The starting design was a helical, 90-residue minibinder set against a 4Fe-4S dicluster domain protein from the Terrabacteria group. All structures and binding outcomes described here were computed predictions, with nothing measured in an experiment.

Target sequence: MAKFLVKFNVDKCKGCELCVSVCPKNILAISTTEVNAKGYHPASITDMDSCIGCASCATICPDCVISIYAE

Starting binder sequence: SPSNMYFKFLDKIRKTVDKLAKKHPDDMDELKKLAKKGDRKKLHDLADKVADKWTKETFDDFKKEFPDVTFEMVRDNIKGLMILHAILAN

Predicted starting complex, target first:
């Protein structure tokens, strides 16, 4: 099974939660501790190993925050 | 190559969801209603049931092309894409 790496350009994130809503594995969340340069709590991934690489989160993000790499 | 097989798998998922969304418009209408309400738990609960149903209709076809695929791989990819379509419809 391929493994996937999910990267976030956190300074572009406005915390809209669309990626959280679309993740079929429920492994994305808004960070409760990190604040980006614009004052938002950015999206993060809570269980990288569970990512299936569907790319729905990257597709829905209006601010192009999310990149997915297959290994 | 493994990367080529993965992209072919995702392409088949996309085509399958497009086809089944047209075949089952009531399923998509219910998902769109829940997406509009913003009730994430109910949206995912219904999407789990609908993705399971759609996967049962198409899994044999996936298995023929991708012998190592699991039911869960197909179902979870269908779920993610159907939720995406439901949210984008609003």
């Amino acid at each position: 099974m391929a493994k996937f790496l999910v990267k976030f350009n956190v300074d572009k994130c406005k915390g809209c939660e669309l990626c959280v809503s679309v993740c079929p594995k429920n492994i994305l969340a808004i960070s409760t501790t990190e604040v980006n340069a614009k004052g938002y709590h950015p999206a993060s991934i809570t269980d990288m190993d569970s990512c299936i690489g569907c790319a729905s989160c990257a597709t829905i993000c209006p601010d192009c925050v999310i990149s997915i790499y297959a290994e | 190559s493994p990367s080529n097989m993965y992209f072919k798998f995702l392409d088949k998922i996309r085509k399958t969801v497009d086809k089944l969304a047209k075949k089952h418009p009531d399923d998509m209408d219910e998902l769109k209603k829940l997406a509009k309400k913003g009730d994430r738990k109910k949206l995912h609960d219904l999407a789990d049931k609908v993705a399971d149903k759609w996967t049962k209709e198409t899994f044999d076809d996936f298995k023929k092309e991708f012998p190592d695929v699991t039911f869960e791989m197909v179902r979870d990819n269908i779920k993610g894409l159907m939720i995406l379509h439901a949210i984008l419809a609003n």

The binder's fourth helix laid I83, L84, I87 and L88 across a patch around target V22 and I60, while D76 paired with target K25. From the first helix, Y6 reached target F4 and G53, and from the third, R40 and H44 met target S21. Throughout, residues belong to the binder unless marked as the target's.

The first variant combined H44Y, K79I and L84Q, and predicted binding was greatly reduced. H44 had hydrogen-bonded to target S21 and N26, K79 had bonded to the backbone of target P24, and L84 had covered the largely nonpolar patch. The variant could not be placed reliably, and no single mutation could be blamed.

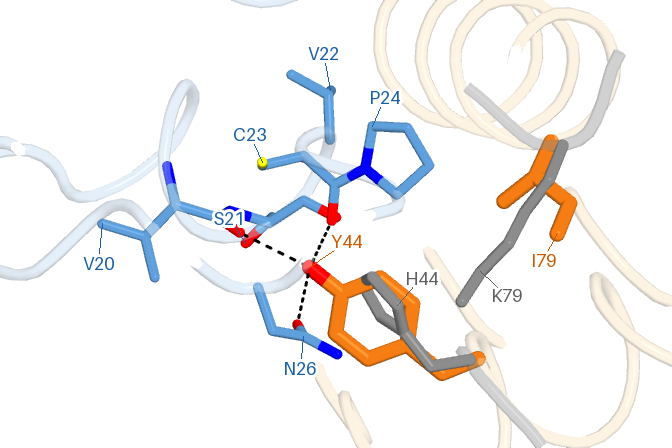
H44Y and K79I near target S21, P24 and N26, with old side chains gray, new ones orange and target residues blue. Here and below, any dashes link polar atoms that lie close in one sampled model; the text follows the consensus of the predictions, so the two can differ.

L81S left predicted binding essentially unchanged. Leucine and serine both only grazed target S56, suggesting that this side chain contributed little here, although L84 lost its contact with target V22. The starting design remained the incumbent, the best design so far.

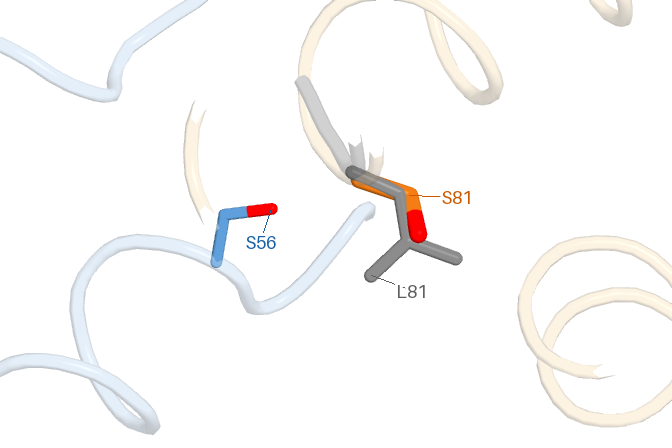
L81S beside target S56.

Together, N77R, K79L and I83Q were far inferior by the score. N77 had made only marginal contacts, but K79 had engaged target P24 and I83 had rested on target V22. Disturbing those two may have been costly, though no dependable pose emerged to show it.

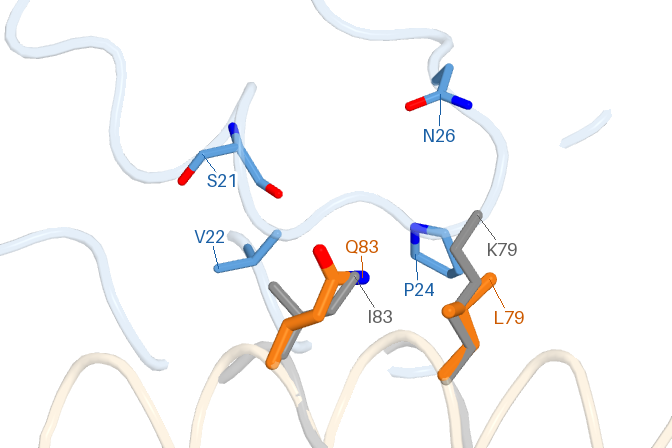
I83Q and K79L near target V22 and P24.

H44S alone was predicted to diminish binding. Histidine had hydrogen-bonded to target N26 and the backbone of target S21. Serine was probably too short to bridge them, and the binder's placement became uncertain.

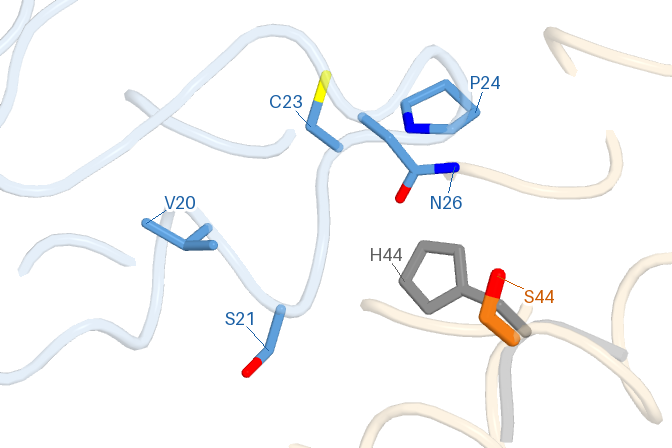
H44S facing target S21 and N26.

With Y6K, I87H and L88M, predicted binding fell sharply. The mutations removed the aromatic ring lying on target F4 and G53 and altered two aliphatic contacts with target I60. No reliable complex resulted, and their effects could not be separated.

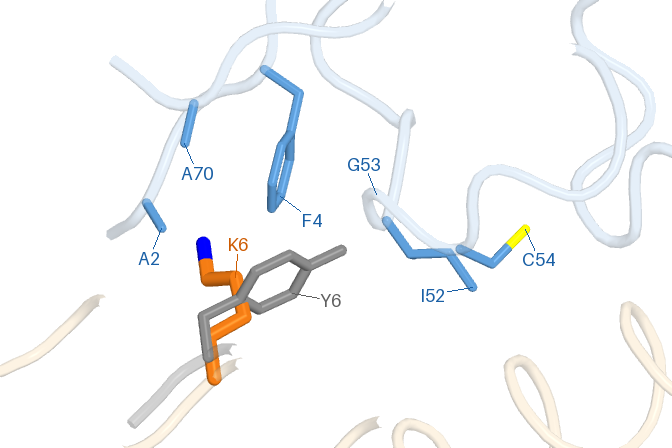
Y6K among target F4, I52 and G53.

L84T was superior by the score and became the incumbent. Leucine had touched target V22, S56, T59 and I60, whereas threonine kept only the latter two. Elsewhere, L10 and N77 settled against target C54, and Y6 reached target A70 while losing its hydrogen bond to target I52. The smaller side chain may have let the binder seat itself better overall.

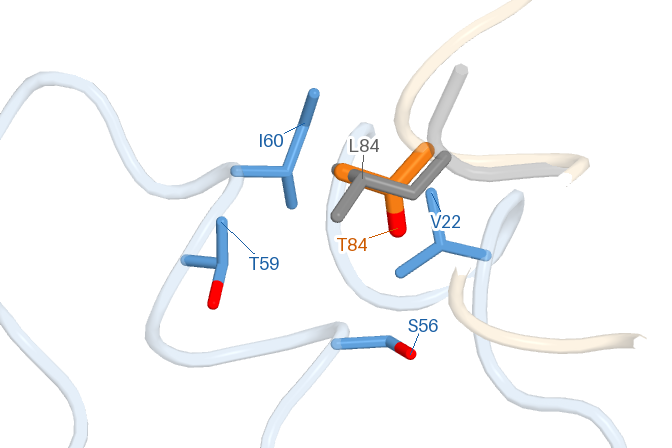
L84T against target V22, S56, T59 and I60.

Adding H44Q, D76Y and I83W greatly reduced predicted binding. H44 had bonded to the backbone of target S21, D76 had formed a salt bridge with target K25, and I83 had touched target V22. Lost charge and added bulk were plausible causes, but the new arrangement was too uncertain to interpret.

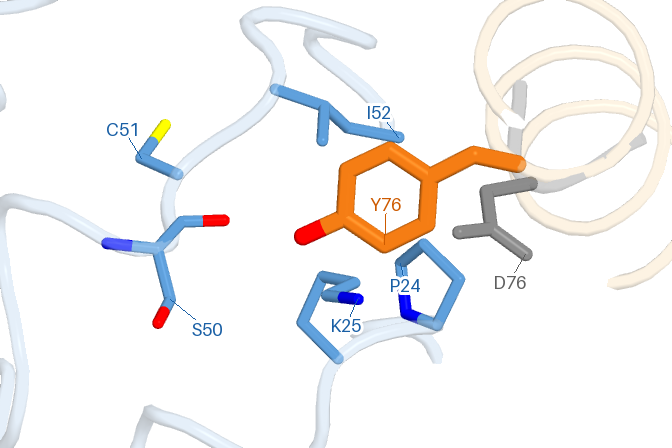
D76Y near target K25 and I52, with the variant overlaid on the earlier design's pose.

The variant carrying E72F, K79A and L88A was markedly inferior by the score. It gave up a salt bridge from E72 to target K25 and shortened the side chains that had met target P24 and I60. It found no trustworthy pose, perhaps because several supports went at once.

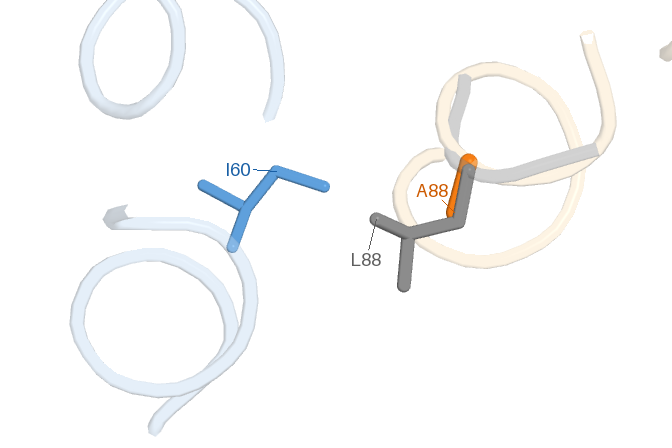
L88A beside target I60.

Y6F, R14W and N77I were predicted to boost binding, and all three were carried forward. F6 stayed on target F4 and G53, though without tyrosine's hydrogen bond or its contact with target A70. W14 reached target T59 where arginine had lacked a steady partner, and I77 touched target I52 as well as C54. Added nonpolar contact plausibly outweighed the losses, which included T84 leaving target I60.

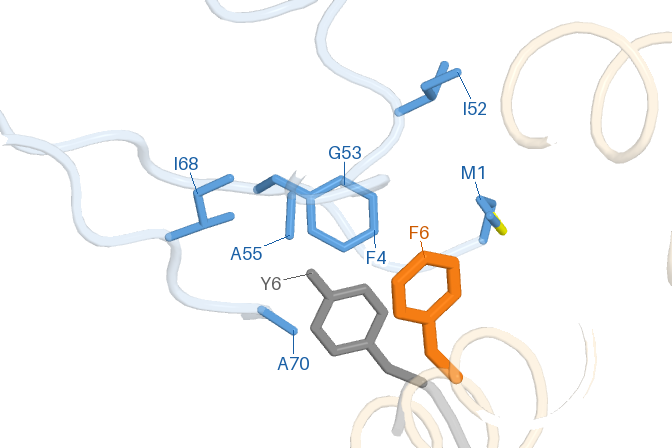
Y6F near target F4, G53 and A70.

Combining R40K, M73E and T84L strongly reduced predicted binding. K40 kept the salt bridge to target E17 but lost the hydrogen bond to target S21, and E73 still lay on target M1. L84 recovered its broad contacts, yet it reversed an earlier gain and so may have contributed to the decline.

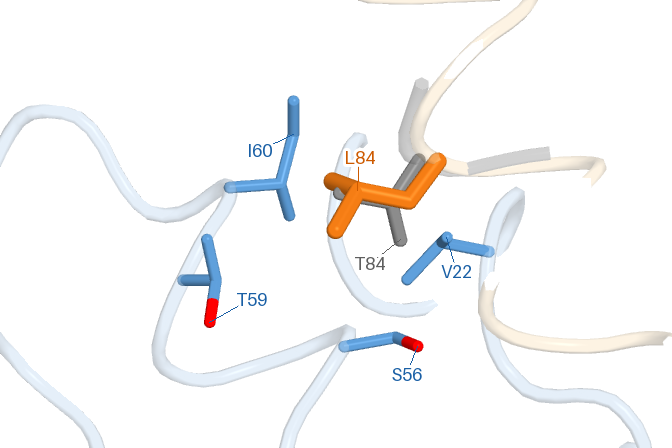
T84L facing target V22, S56, T59 and I60.

R40K by itself was inferior by the score. Lysine preserved the pairing with target E17 but lost arginine's contact with target V20 and hydrogen bond to target S21. In this setting, charge alone apparently could not replace the broader guanidinium group.

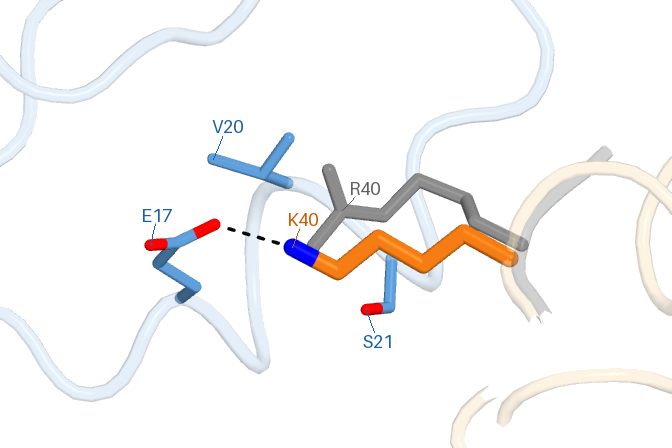
R40K beside target E17, V20 and S21.

The pair S3F and H44T was predicted to diminish binding severely. S3 had only brushed target A70, while H44 had bonded to the backbone of target S21. The complex became uncertain, as with the earlier histidine replacements, although the new phenylalanine could also have interfered.

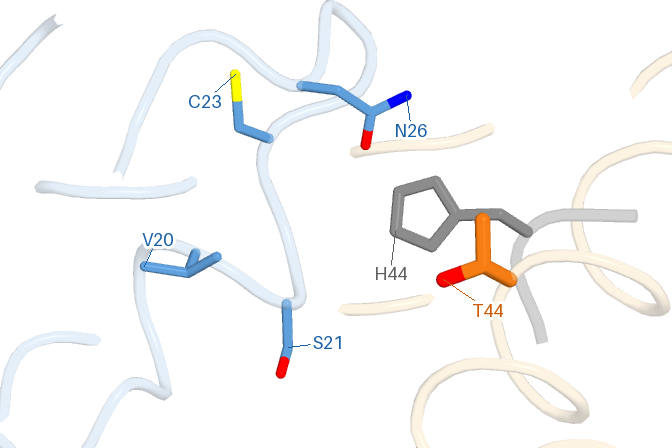
H44T near target V20, S21 and N26.

Predicted binding was reduced by D76G. The salt bridge to target K25 disappeared, leaving glycine in faint contact with target P24 and I52. The lost charge pair was the likely cause, and glycine's flexibility may also have weakened the helix.

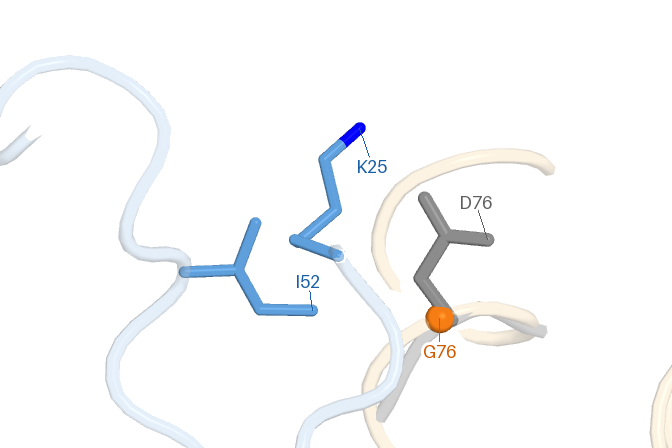
D76G with target K25 and I52.

I77Q proved far inferior by the score. Glutamine still lay against target I52 and C54 and even hydrogen-bonded to the former's backbone, while K79 gained a bond to target P24. These contacts did not explain the drop, though burying a polar amide may have cost more than the bonds repaid.

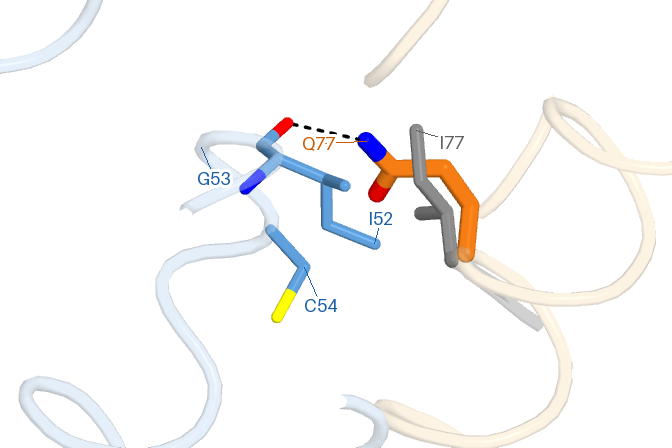
I77Q against target I52, G53 and C54.

When R40K and L81S were made together, predicted binding improved, giving a new incumbent. K40 retained only the contact with target V20, and position 81 kept its backbone hydrogen bond to target S56. The gains lay elsewhere: W14 bonded to the backbone of target C54 and touched target S56, and T84 regained target I60. Neither mutation had helped alone, although L81S had been tried on an earlier design, so the pair may have subtly shifted the binder's seating.

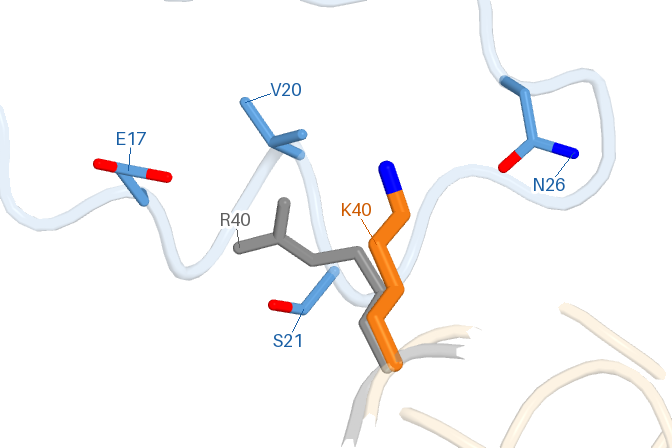
R40K near target E17, V20 and S21.

L10R, D61E and M73Q were superior by the score and joined the incumbent. Leucine had simply touched target C54, whereas R10 also reached target A55 and hydrogen-bonded to the backbone of target G53. Q73 restored a contact with target M1, and position 61 still had no steady partner. Arginine's reach offered a plausible explanation, but no variant isolated it.

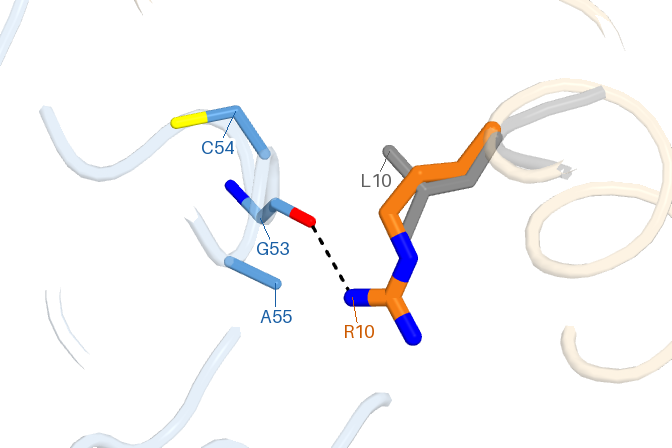
L10R alongside target G53, C54 and A55.

A variant with W14Q, K79I and T84N was predicted to diminish binding greatly. Q14 scarcely reached target C54, surrendering tryptophan's hydrogen bond and its cover over target S56 and T59. N84 exchanged target T59 and I60 for target S56, while I79 stayed on target P24. I77 also left target I52, and new contacts from K40 and D76 apparently did not compensate.

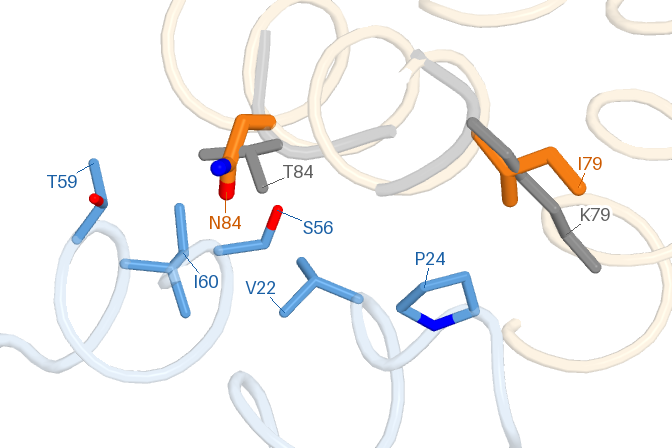
T84N and K79I near target P24, S56, T59 and I60.

After S81A, predicted binding was about the same, and the incumbent was retained. Both side chains merely skimmed target S56, suggesting that the serine hydroxyl was dispensable.

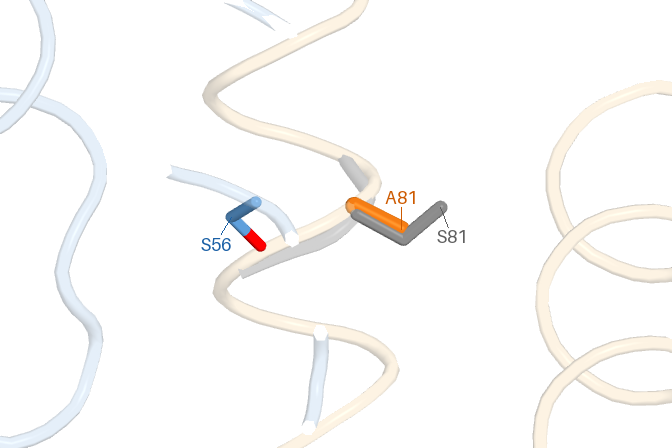
S81A beside target S56.

The best design overall carried Y6F, L10R, R14W, R40K, D61E, M73Q, N77I, L81S and L84T. It was far superior to the start by the score, and its interface was predicted with confidence.

Final binder sequence: SPSNMFFKFRDKIWKTVDKLAKKHPDDMDELKKLAKKGDKKKLHDLADKVADKWTKETFDEFKKEFPDVTFEQVRDIIKGSMITHAILAN

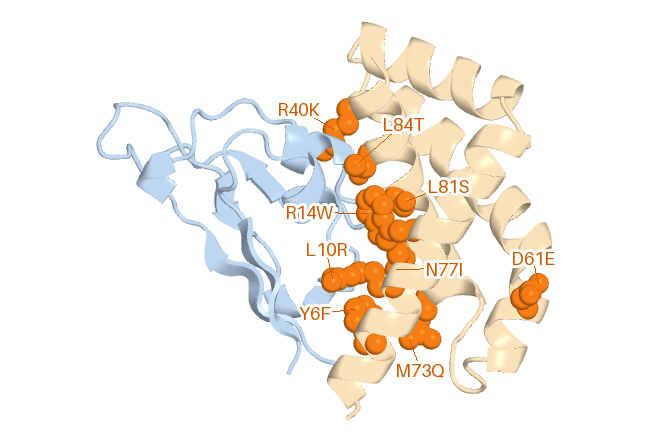
The whole final complex, with the target pale blue, the binder pale orange and side chains that differ from the start as orange spheres.

The predictions favored a binder that combined nonpolar cover with hydrogen bonds to the target's backbone. On the first helix, that meant an aromatic F6 against target F4, a long donor, R10, at target G53, and W14 spanning target C54, S56 and T59, although each arrived alongside other mutations. On the fourth, it meant hydrophobic I77 against target I52 and C54, compact T84 at target T59 and I60, and aliphatic I83, I87 and L88 over target V22 and I60. H44 at target S21 and acidic D76 at target K25 supplied polar anchors, with K79 resting on target P24 and the G80 backbone bonding to target S56.

The predictions disfavored replacing H44, removing the acid at 76, putting glutamine at 77 or restoring leucine at 84. Position 81 tolerated small residues, while lysine at 40 was favored only in the company of L81S.